The starting design is a helical minibinder of 73 residues that lays its first two helices against a DUF3168 domain-containing protein from Jeotgalibaca porci. All structures and binding outcomes here are computed predictions, not assay measurements.

Target sequence: MTPSNAIFRTLYGLAMAHGDTYDYVPDASAKYPFIYVGEAFNTDTSNSELIGTVSQTIHLYGTRTQRNALDKMAMRIHDDAVKVREAFNYKVRMSAYNDRVVNDNSTATPLLHYVLELEFQYTKRG

Starting design: MPLSDYEAFFRIAQVVGALAGSSNREDRREMREAIRAARENPESFRAGARRLARRFPEAKEYFRQSGLEWLLD

Computed backbone of the complex, before any changes:
Amino acid sequence: MTPSNAIFRTLYGLAMAHGDTYDYVPDASAKYPFIYVGEAFNTDTSNSELIGTVSQTIHLYGTRTQRNALDKMAMRIHDDAVKVREAFNYKVRMSAYNDRVVNDNSTATPLLHYVLELEFQYTKRG
Amino acid sequence: MPLSDYEAFFRIAQVVGALAGSSNREDRREMREAIRAARENPESFRAGARRLARRFPEAKEYFRQSGLEWLLD
């Protein structure tokens, strides 16, 4: 399992504790708020998957009345993620975290969009 | 056993994550219930792990790989 996939799968399962979670953008039947575990980016400093970093994006979507609920989700995901020490065959620790809120008023139904970026350092266990 | 409540939760989360992408709506609901229970009530994480292993036979392999097969007894 690649480091990106290991981090993705760990965060996907973790996020499910905090909301309805998808690994794809769901169709219109999905109810707000929901979580979309998005893209990952890997920088492999060993050229053999032994040591590197993975940056994983997590998206939270809600209506304009759900700002407090989304903020709580973001806080709880962050609190759990900072404690992660293993992802499958990798030892990991969070090395950076940021979030931002994006308002989308381009449609008749305004949405709030939280973007979380979680960076983990990893070493392969063997 | 040296596992803290957060370690048990993270191991169950990894098993659910390994099952991701092949799940229908009922399977996703089962996964969420198991993981939420384990997150909120550490004493029930063993019941959550057994529930996952009964519903998703491949989960047993992931518990074994994590050194957690004893949870399923």

Binder helix 1 sets F9, F10 and A13 around target L14, pairs R11 with target E86, and runs past target R9 and Y12. Helix 2 covers target M16 and A17, and its R39 forms a salt bridge with target D80. Each candidate is made from, and compared with, the best design so far, called the parent.

As a result of G to Y at position 17, predicted affinity is lost. The glycine, in helix 1, makes a backbone hydrogen bond to target R9, whereas the tyrosine candidate cannot be placed reliably. The helix probably lies too close to the target to admit a ring.

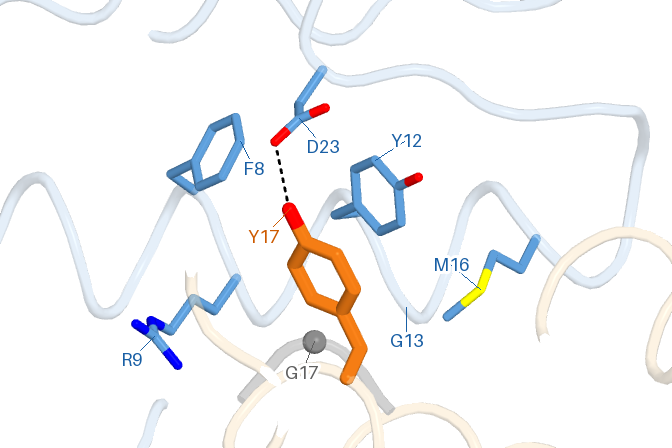
G to Y at position 17, with the old side chain gray, the new one orange, and target residues including R9, Y12 and G13 blue. In every panel, a dashed line is a polar contact in that particular model; the description keeps to bonds found in a majority of the models.

The candidate with A to D at position 18 should bind about as well as the parent, which is retained. Aspartate keeps alanine's contact with target F88 but loses the backbone hydrogen bond to target R9, and forms no salt bridge in its place.

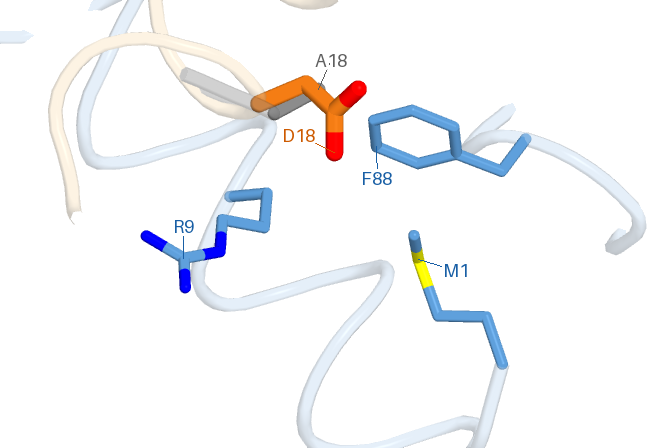
A to D at position 18, with target M1, R9 and F88.

For Y to T at position 6 with R to S at position 32, the predicted outcome is essentially no change in affinity. Loop position 6 releases target K83, and position 32 in helix 2 gives up hydrogen bonds to the backbone of target M16 and G19. A new contact between binder V16 and target M16 may compensate. Neither edit is kept.

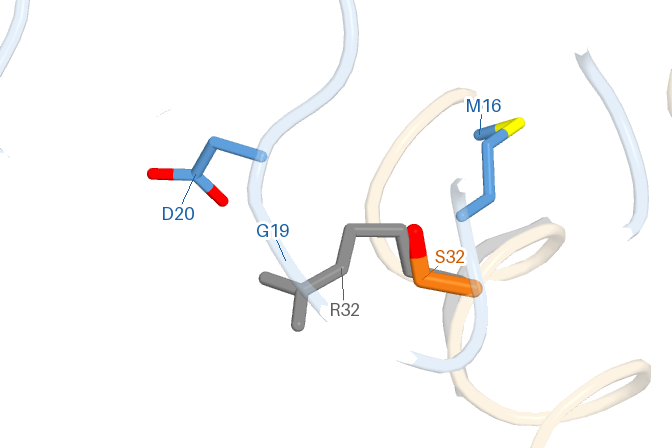
R to S at position 32, with target M16, G19 and D20.

With A to E at position 20, computed affinity worsens sharply. The alanine rests against target Y12, and with glutamate no dependable binding arrangement emerges. A long, charged side chain likely fits poorly where a methyl group meets the target.

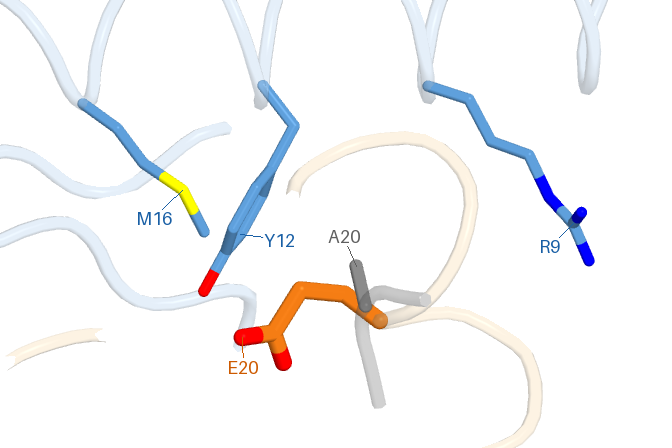
A to E at position 20, with target R9, Y12 and M16.

The candidate with S to V at position 66 shows improved predicted binding and becomes the parent. Serine at this helix 4 position has no lasting contact, while valine reaches target F88, plausibly giving the ring a nonpolar partner. Binder Q14 also moves its hydrogen bond from the backbone of target E86 to that of F88.

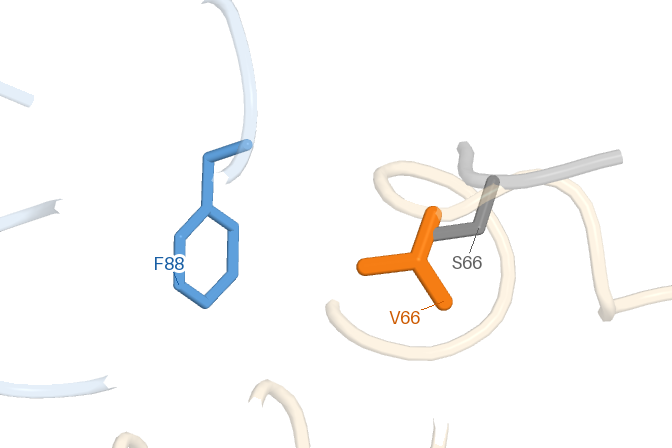
S to V at position 66, with target F88.

As a result of Q to A at position 14, M to I at position 31 and W to F at position 70, predicted affinity is gained, and all three carry forward. Alanine still touches target T10 and F88, though it loses glutamine's hydrogen bond and its contact with target A87. Position 31 stays on target M16, and position 70 remains off the interface. Binder R11, A18 and A20 gain packing, suggesting that helix 1 sits closer, but no single edit can be credited.

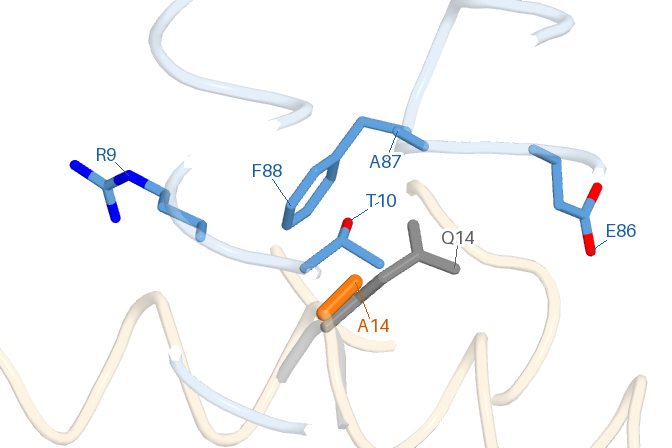
Q to A at position 14, with target T10, A87 and F88.

The candidate with F to L at position 10 should bind less tightly than the parent. Phenylalanine spans target D80, K83 and V84, while leucine reaches only K83 and V84. The broad ring seems to cover this patch better, even though binder Y6 gains a hydrogen bond to target D80 in its absence.

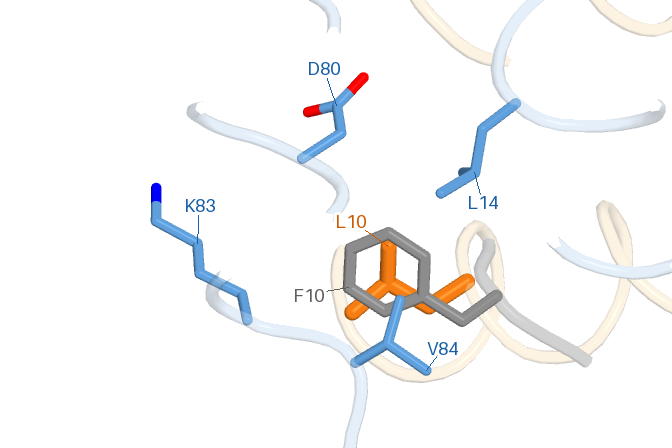
F to L at position 10, with target D80, K83 and V84.

For A to V at position 14, the predicted outcome is a large loss of affinity. Alanine fits against target T10 and F88, but the valine candidate has no well-defined placement. Branching so near the backbone may crowd this site.

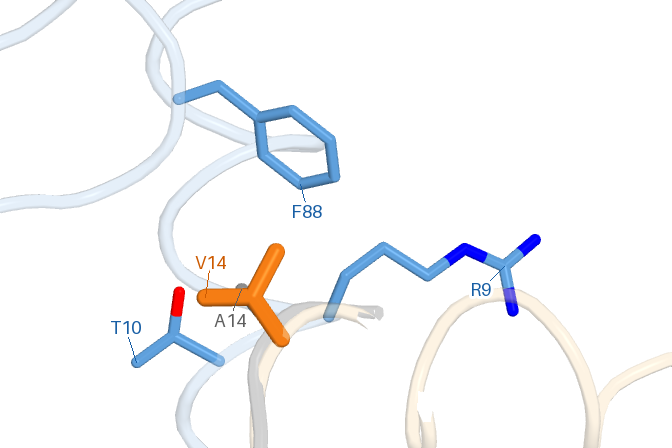
A to V at position 14, with target R9, T10 and F88.

With G to E at position 21, modelled affinity improves, and the edit joins the parent. Glycine only grazes target D23, whereas glutamate extends from helix 1 to lie against target F8 and R9 and form a salt bridge with the latter. This charge pairing is the likely source of the gain.

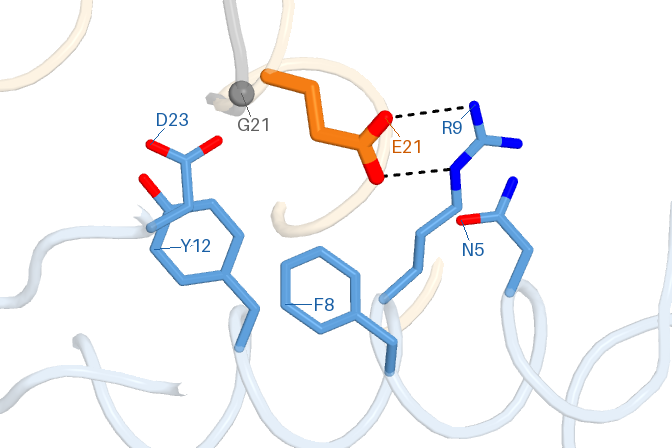
G to E at position 21, with target F8, R9 and D23.

The candidate with A to L at position 14 shows greatly reduced predicted binding. Leucine still contacts target T10 and F88, but binder R11, A18 and E21 lose packing against target E86, R9 and F8, respectively. Together with the valine result, this suggests that nonpolar bulk here props helix 1 away from the target.

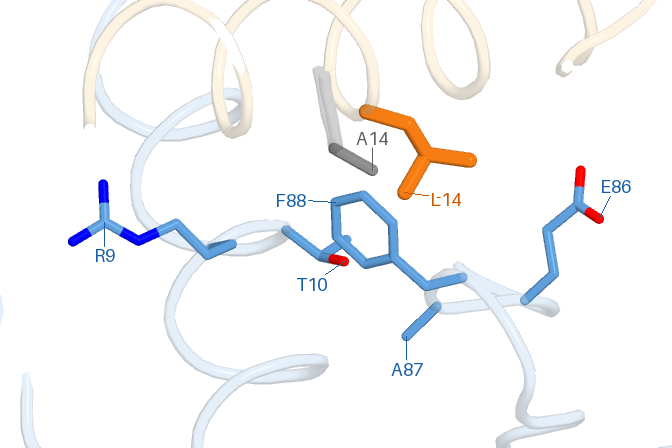
A to L at position 14, with target R9, T10, E86 and F88.

As a result of R to F at position 39, much predicted affinity is lost. Arginine lies along target A17 and H18 and pairs with D80, while phenylalanine retains only A17. Binder R32 also loses its hydrogen bonds to the target backbone, so the salt bridge may help hold helix 2 in position.

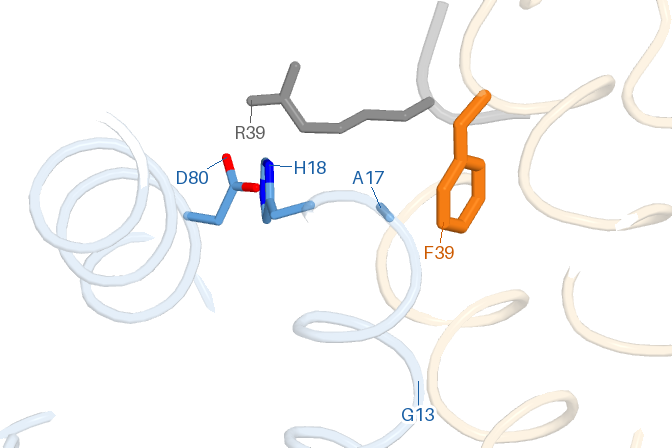
R to F at position 39, with target G13, A17, H18 and D80.

The candidate with S to T at position 4 and R to F at position 39 should bind far less tightly than the parent. Loop position 4 makes no stable contact with either side chain, and phenylalanine again forfeits target H18 and D80. The result resembles that of the position 39 edit alone.

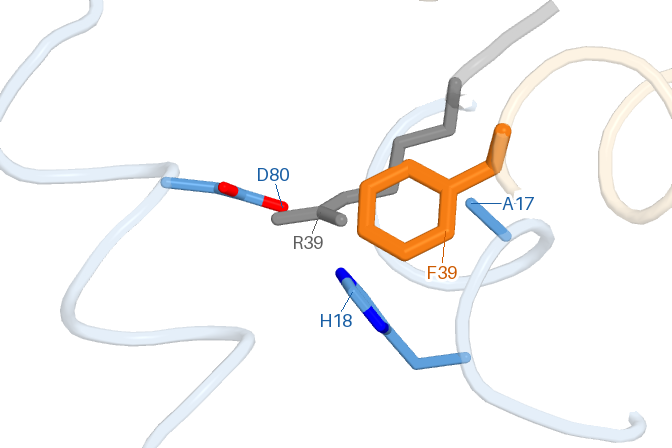
R to F at position 39, with target A17, H18 and D80.

For R to L at position 39, the predicted outcome is a large loss of affinity. Leucine cannot pair with target D80 and only brushes A17, which binder I35 also releases. Since aromatic and aliphatic replacements fare alike, arginine's charge and reach are probably what matter.

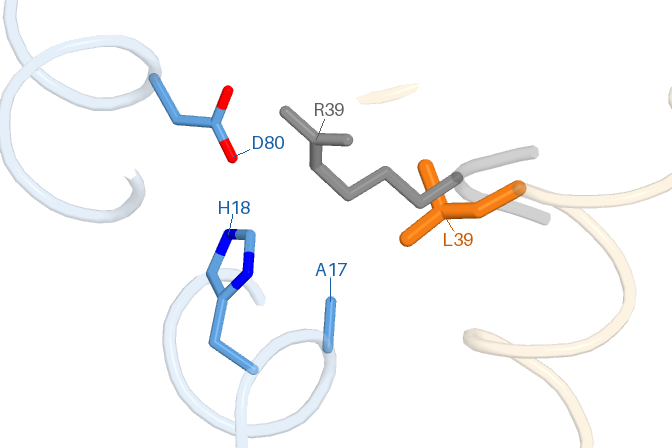
R to L at position 39, with target A17, H18 and D80.

With M to S at position 1 and I to M at position 35, computed affinity improves, and both edits enter the parent. Position 1 stays off the interface, and methionine at 35 touches target M16 and A17 just as isoleucine does. Elsewhere, binder E7, F9 and R32 gain packing with target E86, A17 and D20, respectively, while R32 leaves target M16. These contacts do not clearly explain the gain or assign it to either edit.

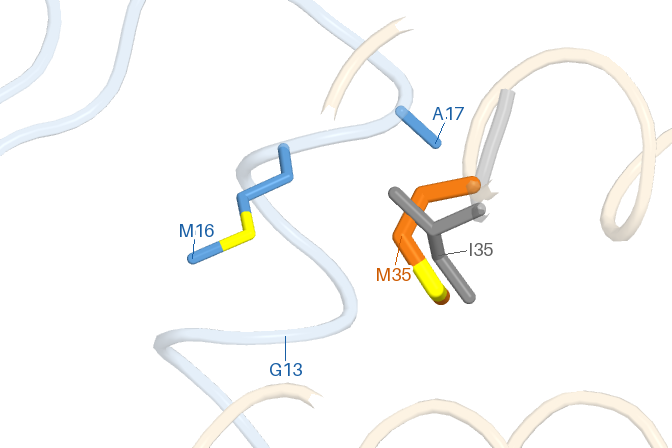
I to M at position 35, with target G13, M16 and A17.

The candidate with R to L at position 32 and R to E at position 36 shows much weaker predicted binding. Position 32 trades a salt bridge with target D20 and a hydrogen bond to the G19 backbone for contact with target M16. Position 36 loses its faint contact with target A17. Removing positive charge near target D20 and D80 may be responsible, but the edits are not separated, and an earlier candidate tolerates serine at 32.

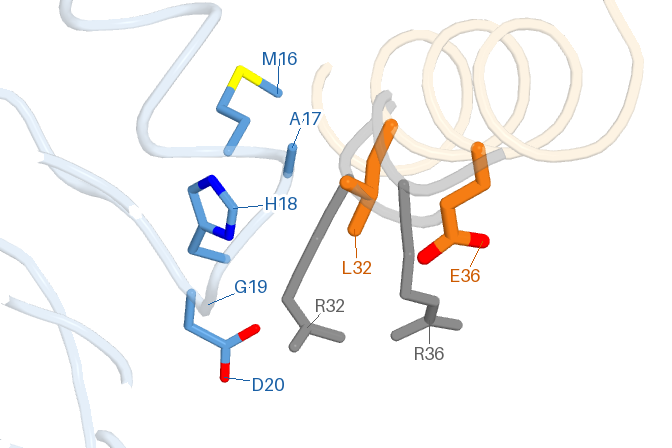
R to L at position 32 and R to E at position 36, with target M16, A17, G19 and D20.

As a result of R to F at position 39, now made on the parent carrying M35, predicted affinity falls steeply. Phenylalanine again keeps target A17 while losing H18 and the D80 salt bridge, so the need for that charge pair appears to persist.

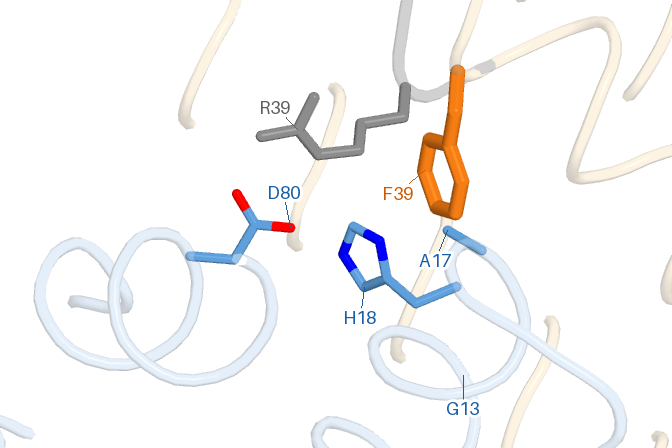
R to F at position 39, with target G13, A17, H18 and D80.

The candidate with F to L at position 10 and R to F at position 39 should bind far less tightly than the parent. Leucine keeps only target K83 and phenylalanine only target A17, so both positions let go of D80. Each edit is also unfavorable alone, and new contacts from binder Y6 and F9 to target D80 apparently cannot compensate.

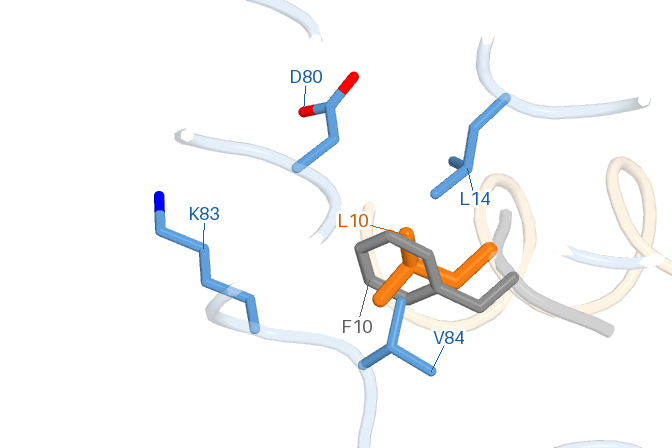
F to L at position 10, with target L14, D80, K83 and V84.

The best design overall carries S1, A14, E21, I31, M35, V66 and F70 as its changes. It is predicted to bind far better than the starting design, with a confidently modelled interface.

Final design: SPLSDYEAFFRIAAVVGALAESSNREDRREIREAMRAARENPESFRAGARRLARRFPEAKEYFRQVGLEFLLD

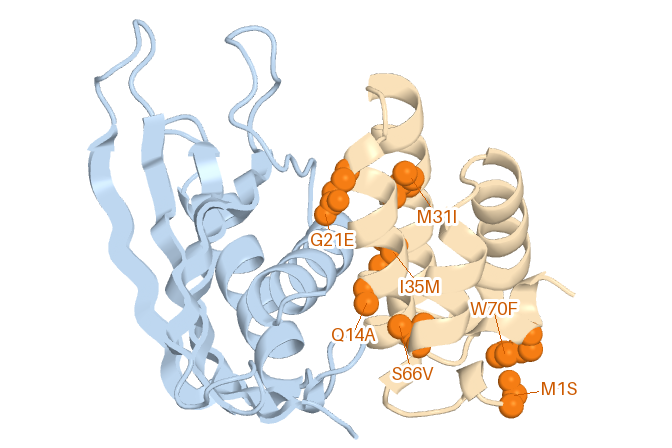
The final complex, with the target pale blue, the binder pale orange, and side chains that differ from the start as orange spheres.

The predictions favor a binder whose first helix presents small side chains where it passes closest to the target: alanine at positions 14 and 20 and glycine at 17. Around these, they favor nonpolar cover, with phenylalanine at 10 against target D80, K83 and V84, and valine at 66 against target F88. Methionine at 35 lies over target M16 and A17, though its own benefit is not isolated.

Charged side chains are favored where they reach an opposite charge, most clearly arginine at 39 with target D80 and glutamate at 21 with target R9. Binder R11 and R32 pair with target E86 and D20, with less certain importance. The predictions argue against added bulk at 14, 17 or 20, leucine at 10, a nonpolar residue at 39, and replacing the arginines at 32 and 36 together with leucine and glutamate.